# Antibody substitutions against UPF0225 protein Mpe_A2093

Target, UPF0225 protein Mpe_A2093: MVPDAKHAPLPCPCGRPAYDRCCGRHVGTALPAPDAETLMRSRYSAFVLDRREHLLATWHASTRPAAIEPPPPGLRWLGLEVRQHRLTGPDAAEVEFVARSKLAGRAHRLHERSRFVRDQGRWFYLDGEIDPPVAG

Starting antibody Fv: VH: QVQLVQSGAEVKKPGASVKVSCKGSGYTFTDHRMHWVRQAPGQRLEWIGEINPEYGETRYNQKFKGRVTLTVDISASTAYMELSSLRSEDTAVYYCAREIRGKYALDIWGQGTLVTVSS VL: DVVMTQSPLSLPVTPGEPASISCRSSQSLFLFMYSSLLNWYLQKPGQSPQLLIYGAFNRHSGVPDRFSGSGSGTDFTLKISRVEAEDVGVYYCMQSLSDEYTFGQGTKVEIK

The two are predicted to dock like this:
Amino acid sequence: MVPDAKHAPLPCPCGRPAYDRCCGRHVGTALPAPDAETLMRSRYSAFVLDRREHLLATWHASTRPAAIEPPPPGLRWLGLEVRQHRLTGPDAAEVEFVARSKLAGRAHRLHERSRFVRDQGRWFYLDGEIDPPVAG
Amino acid sequence: QVQLVQSGAEVKKPGASVKVSCKGSGYTFTDHRMHWVRQAPGQRLEWIGEINPEYGETRYNQKFKGRVTLTVDISASTAYMELSSLRSEDTAVYYCAREIRGKYALDIWGQGTLVTVSS
Amino acid sequence: DVVMTQSPLSLPVTPGEPASISCRSSQSLFLFMYSSLLNWYLQKPGQSPQLLIYGAFNRHSGVPDRFSGSGSGTDFTLKISRVEAEDVGVYYCMQSLSDEYTFGQGTKVEIK
């Protein structure tokens, strides 16, 4: 079934073409992300779409904050670049990314190496290192 | 029990150097950036810099760049701050403080080291 | 350089009454995918600073629930719902967004 022009799929905030076939499969659903990169992309999209319940549900309990700050009015997201995804163990992974945003005329670049763990078959965000050093 | 224990008070003359140590215990030393903060008498807290113990990567407050050196000895779980070309204005209590991974806040502080610079 | 401005600088209080401390930054502290990177510390007399609040709102482990943080962007508030004698000391806000962390001037809270 080919959608007509009135029903073109929405682009995914994470940079992939179709939200409903990308991050939308996981945000607000019971379908767990199959790997850390997919989870990270879904969390980025959840931040863009202010889906705080997804952010808390995918945050490992050992590091989870009590609440997620809602985005300020006028925040614009400018994009996501995933630079690296690697397994650091059978139930551990890292994802390195750059996210760009703008608020009150000021652009900001978040460069993070994020740690993820798989716990009882599900991937969770653990924490991250901002402005990580260049790996040797 | 997570602790940071610093070396004792120092009295120095202008132009000298001082090296303050900060030994961490009760946690994995390389998992947390170590920060240095000072407080001159009657003044606010002032951030000096930080070091990532795993890689030795540092960032410095530009006010101190060129005079401060942060290092670690991973095997001893100890961070060091060396401040050179001391001036009377450097008289302060110097703290080390551990950053909570992923929270960008300083949760454990050393007891402080008084450095007095006088002629 | 991110400038942090606290008010008041001196706050005499009566035990059992509320207290409120304001902190303003020269630029927004909000970090997308995180929060406003604004922290609150208490330095009790003769002691090292201790963390109260991180990320503008989050109480650090072991901090009593009479302490609460609010605000976003450039304007932040620390509230103590019922001041106790042990709460005396100097309160500092700190931003951790920029390459150089900066503190406010401090607010001295003391029993009158």
């Amino acid at each position: 079934m080919v959608p007509d022009a009135k029903h073109a799929p929405l682009p995914c905030p994470c940079g992939r073409p179709a939200y409903d076939r990308c991050c939308g499969r996981h945000v607000g659903t019971a379908l767990p992300a199959p790997d850390a990169e997919t989870l990270m992309r879904s969390r980025y999209s959840a931040f863009v779409l202010d889906r705080r319940e997804h952010l808390l549900a995918t945050w490992h309990a050992s590091t989870r904050p009590a609440a997620i700050e809602p985005p300020p009015p006028g925040l614009r997201w400018l994009g996501l670049e995933v630079r690296q995804h690697r397994l650091t163990g059978p139930d551990a992974a890292e994802v390195e990314f750059v996210a760009r945003s703008k608020l009150a005329g000021r652009a900001h670049r978040l460069h993070e190496r994020s740690r993820f763990v798989r716990d009882q078959g599900r991937w969770f965000y653990l924490d991250g290192e901002i402005d990580p050093p260049v790996a040797g | 029990q997570v602790q940071l224990v610093q070396s004792g008070a120092e009295v120095k003359k202008p132009g000298a150097s001082v090296k303050v140590s900060c030994k961490g215990s009760g946690y994995t030393f390389t998992d947390h950036r170590m920060h240095w903060v000072r407080q001159a008498p009657g003044q606010r807290l002032e951030w000096i810099g930080e070091i990532n113990p795993e890689y030795g990567e540092t960032r410095y407050n530009q006010k101190f760049k060129g005079r401060v050196t942060l290092t670690v000895d991973i095997s001893a779980s100890t961070a060091y701050m060396e401040l050179s070309s001391l001036r009377s204005e450097d008289t302060a209590v110097y703290y080390c403080a551990r950053e909570i991974r992923g929270k960008y806040a300083l949760d454990i502080w050393g007891q402080g080291t008084l450095v007095t610079v006088s002629s | 350089d991110v400038v942090m401005t606290q008010s008041p600088l001196s706050l005499p209080v009566t035990p059992g009454e509320p207290a409120s401390i304001s902190c303003r930054s020269s630029q927004s502290l909000f970090l997308f995918m995180y929060s406003s990177l604004l922290n609150w510390y208490l330095q009790k007399p003769g002691q090292s600073p201790q963390l109260l609040i991180y990320g503008a709102f989050n109480r650090h482990s072991g901090v009593p629930d009479r302490f609460s943080g609010s605000g976003s962007g450039t304007d932040f508030t620390l509230k103590i719902s019922r001041v106790e004698a042990e709460d005396v000391g100097v309160y500092y806000c700190m931003q951790s967004l920029s390459d150089e962390y900066t503190f406010g001037q401090g607010t001295k809270v003391e029993i009158k």

The site combines a hydrophobic patch, including target Tyr44, Phe47, Trp77, Phe97 and Leu110, with an acidic stretch from target Asp127 to Pro133. VL faces the patch and nearby target Glu69, while VH faces the acidic stretch. Numbering is sequential along each chain.

All structures and binding outcomes here are computed rather than measured. Each design makes one substitution in the baseline, the best design so far.

## VL S35G

Q: VL Ser35, in CDR-L1, rests against target Glu69. How does removing its side chain with S35G change binding?

A: It boosts predicted binding, and S35G joins the baseline. Gly35 only grazes Glu69, but VL Phe30 now meets target Leu103, and VL Asn58 hydrogen-bonds to the backbone of target Ala66. Glycine's flexibility may let the surrounding loops settle more comfortably against the target.

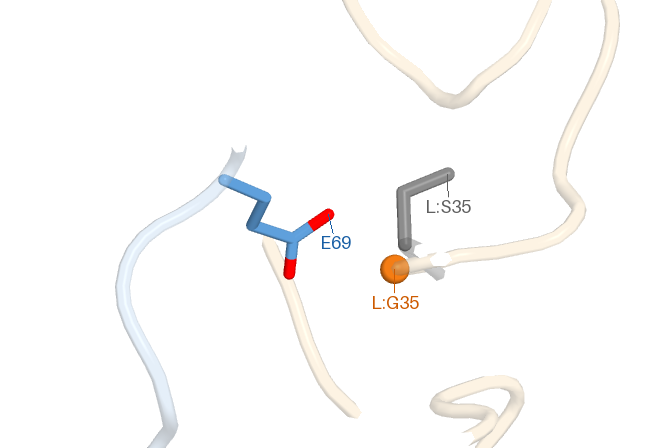
VL S35G beside target Glu69, with the old residue in gray, the new one in orange and the target in blue. Throughout, dashed lines are the polar contacts of just the one model drawn; a bond that most other predictions lack is treated as absent in the text.

## VL F57K

Q: VL Phe57, in CDR-L2, lies against target Ala67 and Glu69. Is F57K, which brings a positive charge, beneficial, detrimental or neutral?

A: Strongly detrimental in the prediction, so Phe57 stays. No reliable bound arrangement emerges. Although lysine could in principle pair with Glu69, the broad packing surface of the ring seems to matter more.

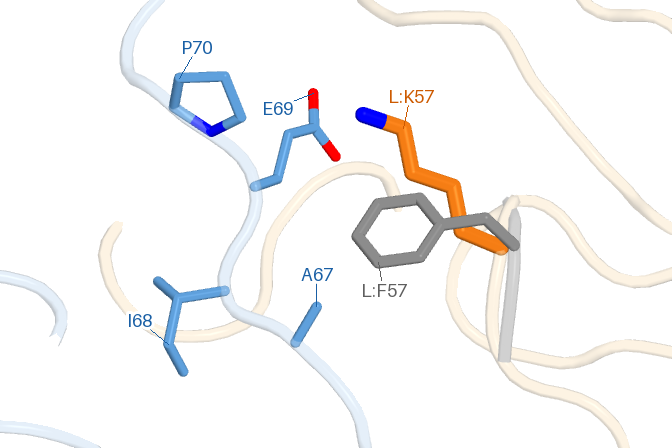
VL F57K overlaid on the baseline pose, with target Ala67, Ile68, Glu69 and Pro70.

## VL L31G

Q: VL Leu31, in CDR-L1, touches target Leu110. Were the binder to carry L31G, how would it fare?

A: Likely far worse than the baseline, which is kept. The complex cannot be modelled with confidence. Glycine removes hydrophobic cover from Leu110 and may also loosen the loop that faces the patch.

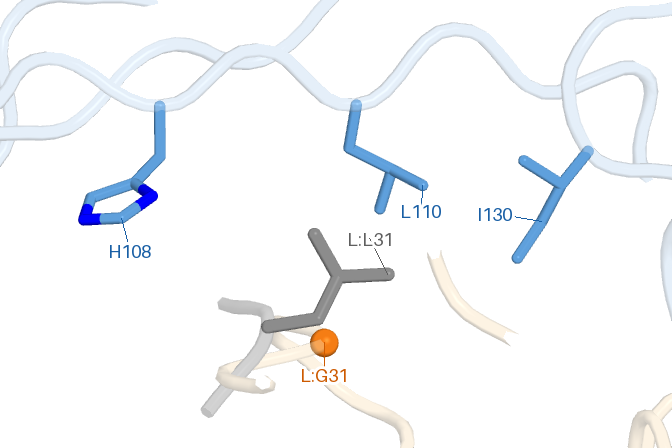
VL L31G with target His108, Leu110 and Ile130.

## VH R101D

Q: VH Arg101, in CDR-H3, forms a salt bridge with target Asp127 but also presses against the like-charged target Arg115. Suppose R101D reverses its charge. What happens to binding?

A: It is predicted to weaken sharply, and the baseline stands. The variant's placement is uncertain. Aspartate gives up the salt bridge and may repel Asp127, a cost that any attraction to Arg115 apparently fails to repay.

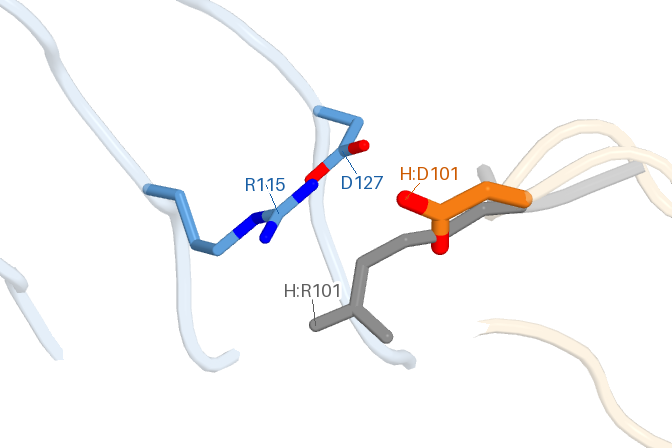
VH R101D superimposed on the baseline pose, near target Arg115 and Asp127.

## VL M33V

Q: VL Met33, in CDR-L1, nestles among target Tyr44, Phe47, Phe97 and Leu110. Where does the M33V design stand relative to the baseline?

A: Far behind in predicted binding, so Met33 remains. There is no dependable structure to inspect. Valine is also hydrophobic, but it is short and branches close to the backbone, so it probably cannot reach between these aromatic rings as flexible methionine does.

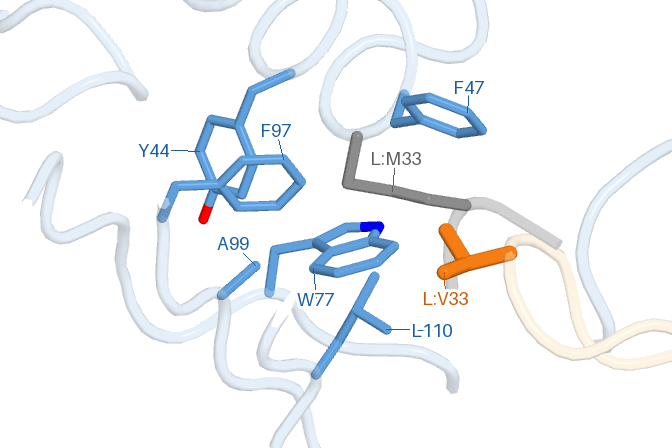
VL M33V with target Tyr44, Phe47, Trp77, Phe97, Ala99 and Leu110.

## VH Y55L

Q: VH Tyr55, in CDR-H2, hydrogen-bonds to target Arg113 and leans on target Pro133. What does Y55L do to binding?

A: It severely erodes predicted binding and is set aside. How this variant would sit on the target is unresolved. Leucine has neither a hydroxyl for the hydrogen bond nor a flat ring to lay against proline, and either loss could contribute.

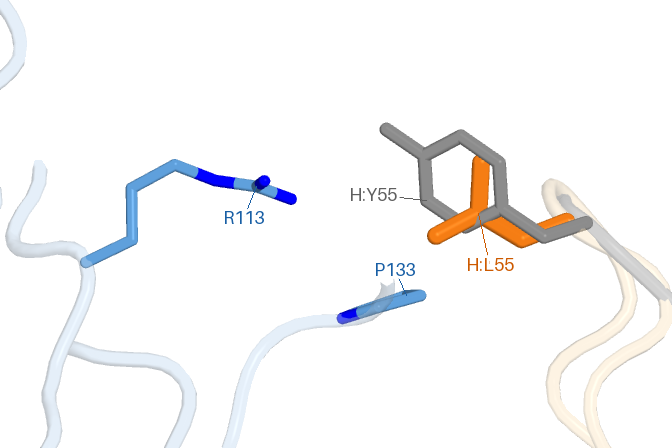
VH Y55L placed on the baseline pose, beside target Arg113 and Pro133.

## VH R101Q

Q: R101Q puts an uncharged amide in place of VH Arg101, which pairs with target Asp127 next to target Arg115. Which label fits: beneficial, detrimental or neutral?

A: Detrimental, by a large predicted margin, and Arg101 stays. No convincing complex results. Glutamine relieves the like-charge contact and can still make hydrogen bonds, which suggests that polarity alone cannot replace the salt bridge.

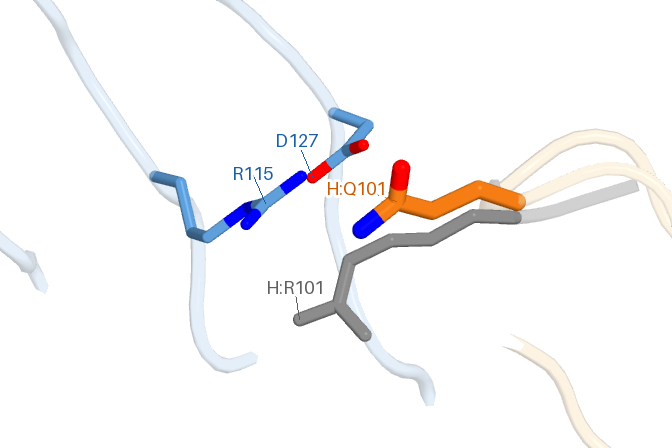
VH R101Q overlaid on the baseline pose, with target Arg115 and Asp127.

## VH R101W

Q: Besides carrying a charge, VH Arg101 packs its long side chain against target Arg115 and Asp127. How would a binder with the large aromatic ring of R101W fare?

A: It is expected to bind much worse, so the baseline holds. Its position on the target is again unclear. Acidic, neutral polar and aromatic replacements all fall short, pointing to the positive charge facing Asp127 as the likely requirement.

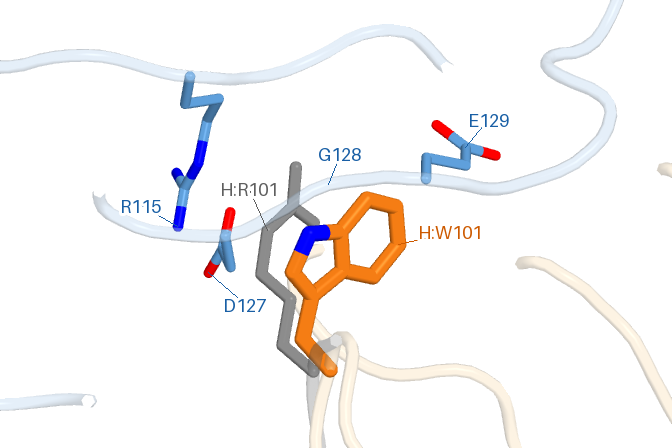
VH R101W set on the baseline pose, with target Arg115, Asp127, Gly128 and Glu129.

## VL Y34N

Q: VL Tyr34, in CDR-L1, contacts target Leu110, Glu112 and Ile130, and hydrogen-bonds to that glutamate. Suppose Y34N is introduced. What becomes of binding?

A: Computed binding drops steeply, and Tyr34 is retained. The new contacts cannot be assigned reliably. Asparagine can donate a hydrogen bond, but it is probably too short to reach Glu112, and it offers less surface for packing.

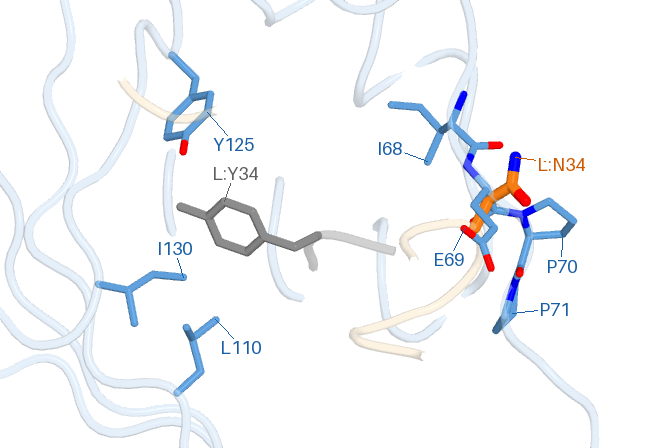
VL Y34N superimposed on the baseline pose, with target residues including Glu69, Leu110, Tyr125 and Ile130.

## VH Y104W

Q: VH Tyr104, in CDR-H3, hydrogen-bonds to the backbone of target Gly128 and Ile130 and rests on Ile130. Where does Y104W place the design?

A: Far behind the baseline in the prediction, so it is not carried forward. The variant has no well-defined binding mode. Tryptophan remains aromatic, but its bulk and lack of a hydroxyl plausibly spoil the fit against the target backbone.

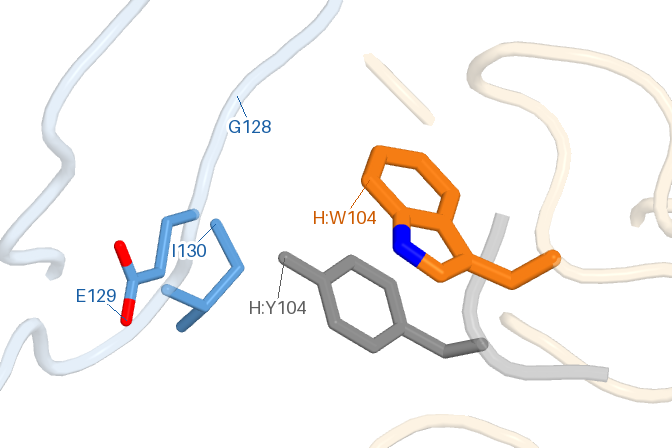
VH Y104W with target Gly128, Glu129 and Ile130.

## VL F57S

Q: F57S swaps the ring of VL Phe57, which covers target Ala67 and Glu69, for a small polar side chain. How does this change binding?

A: It greatly erodes modelled binding, leaving the baseline as it is. No trustworthy placement is found. Serine and lysine differ in size and charge, so the missing ring is the simplest explanation for both results.

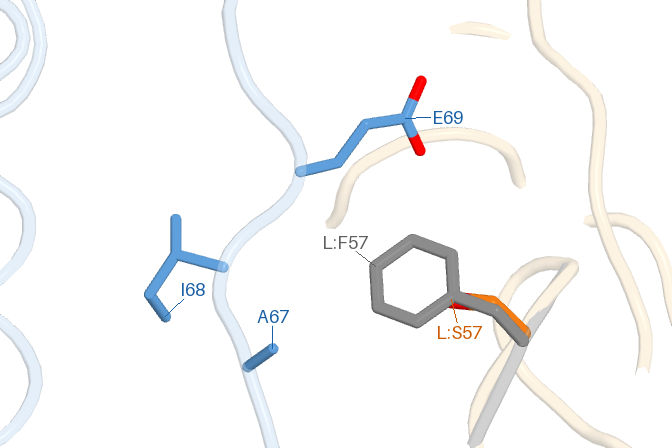
VL F57S overlaid on the baseline pose, with target Ala67, Ile68 and Glu69.

## VH N52R

Q: VH Asn52, in CDR-H2, hydrogen-bonds to target Glu129. Is N52R, with its longer, positive side chain, beneficial, detrimental or neutral?

A: Strongly beneficial in the prediction, and N52R joins VL S35G in the baseline. Arg52 forms a salt bridge with Glu129, hydrogen-bonds to the backbone of target Ile130 and Asp131, and touches target Pro133. Arginine's charge, reach and hydrogen-bond donors appear well matched to this acidic stretch.

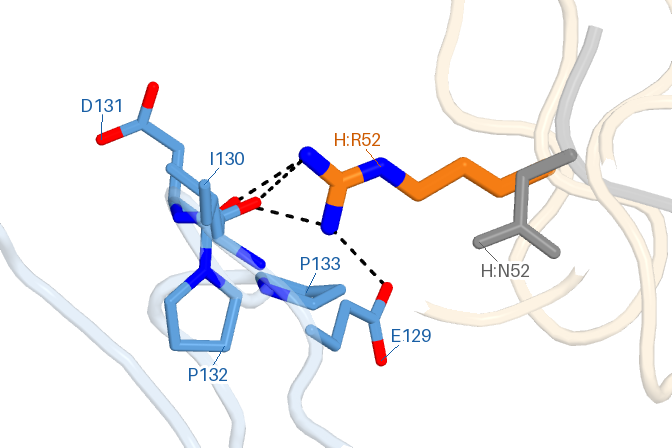
VH N52R with target Glu129, Ile130, Asp131, Pro132 and Pro133.

## VL Y34F

Q: VL Tyr34 still sits against target Leu110 and Ile130 and hydrogen-bonds to target Glu112. Were Y34F to remove only its hydroxyl, how would the binder fare?

A: Far worse than the baseline in predicted binding, so Tyr34 stays. Phenylalanine keeps the packing but loses the bond to Glu112. Elsewhere, VH Tyr104 loses its hydrogen bond to the target Ile130 backbone, while VL Phe32 gains contact with target Val48. Taken with Y34N, this suggests that the position needs a donor held far enough out to meet Glu112.

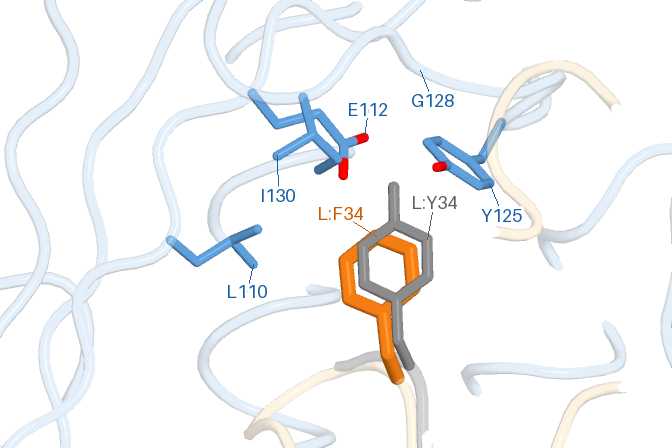
VL Y34F with target Leu110, Glu112, Tyr125, Gly128 and Ile130.

## VL F32P

Q: VL Phe32, in CDR-L1, lies against target Tyr44, Phe47, Trp77 and Ala99. Suppose F32P puts proline there. What happens to binding?

A: It is predicted to improve, and F32P enters the baseline. Pro32 touches target Trp77 and His108, and VH Asp31 gains a salt bridge with target Arg115. Meanwhile, VH Tyr104 loses its bond to the target Gly128 backbone, and VL Phe30 leaves target Pro71. These mixed changes do not clearly explain the gain, though proline may hold the loop in a favorable shape.

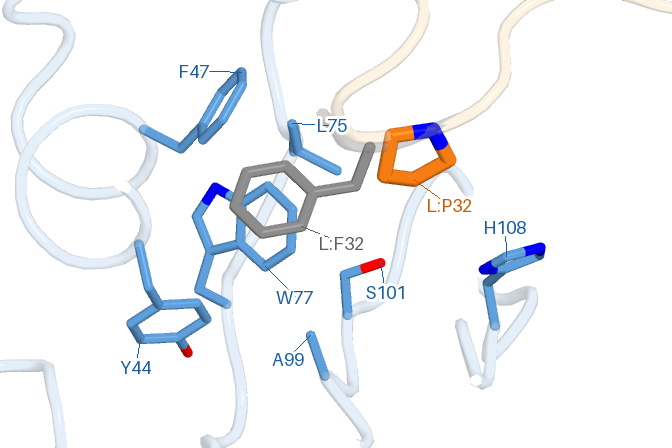
VL F32P with target residues including Tyr44, Phe47, Trp77, Ala99 and His108.

## VL S35G, VH N52R and VL F32P together

The best design carries these three substitutions. Its predicted binding is far better than that of the start, and its interface is modelled with confidence.

Final design: VH: QVQLVQSGAEVKKPGASVKVSCKGSGYTFTDHRMHWVRQAPGQRLEWIGEIRPEYGETRYNQKFKGRVTLTVDISASTAYMELSSLRSEDTAVYYCAREIRGKYALDIWGQGTLVTVSS VL: DVVMTQSPLSLPVTPGEPASISCRSSQSLFLPMYGSLLNWYLQKPGQSPQLLIYGAFNRHSGVPDRFSGSGSGTDFTLKISRVEAEDVGVYYCMQSLSDEYTFGQGTKVEIK

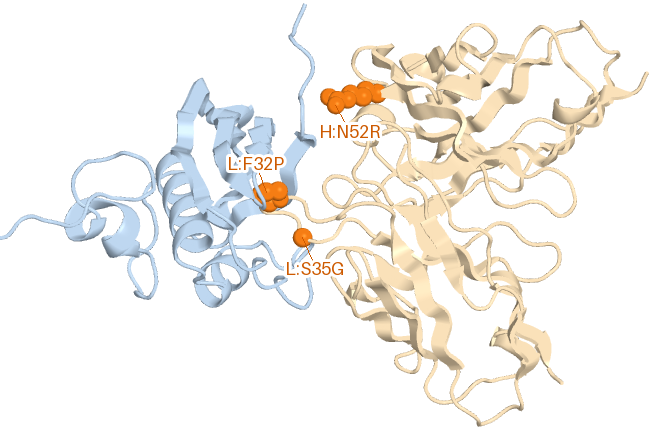
The whole final complex, with the target in pale blue, the binder in pale orange, and VL S35G, VH N52R and VL F32P marked by orange spheres.

## What this target wants from a binder

Along the acidic stretch, the predictions favor long, positive side chains: VH Arg52 for target Glu129 and VH Arg101 for target Asp127. They also favor tyrosines nearby, with VH Tyr55 against target Pro133 and VH Tyr104 bonded to the target backbone at Ile130.

Around the hydrophobic patch, they favor a nonpolar side chain at VL Leu31, the flexible reach of VL Met33, and VL Tyr34 with its hydroxyl directed at target Glu112. VL Phe57 supplies a ring against target Ala67 and Glu69. VL Pro32 and Gly35 probably help through loop shape.

The predictions argue against removing the positive charge of VH Arg101, shortening VL Leu31 or Met33, or giving up the ring of VL Phe57. Even conservative aromatic swaps are best avoided where a tyrosine makes a hydrogen bond to the target.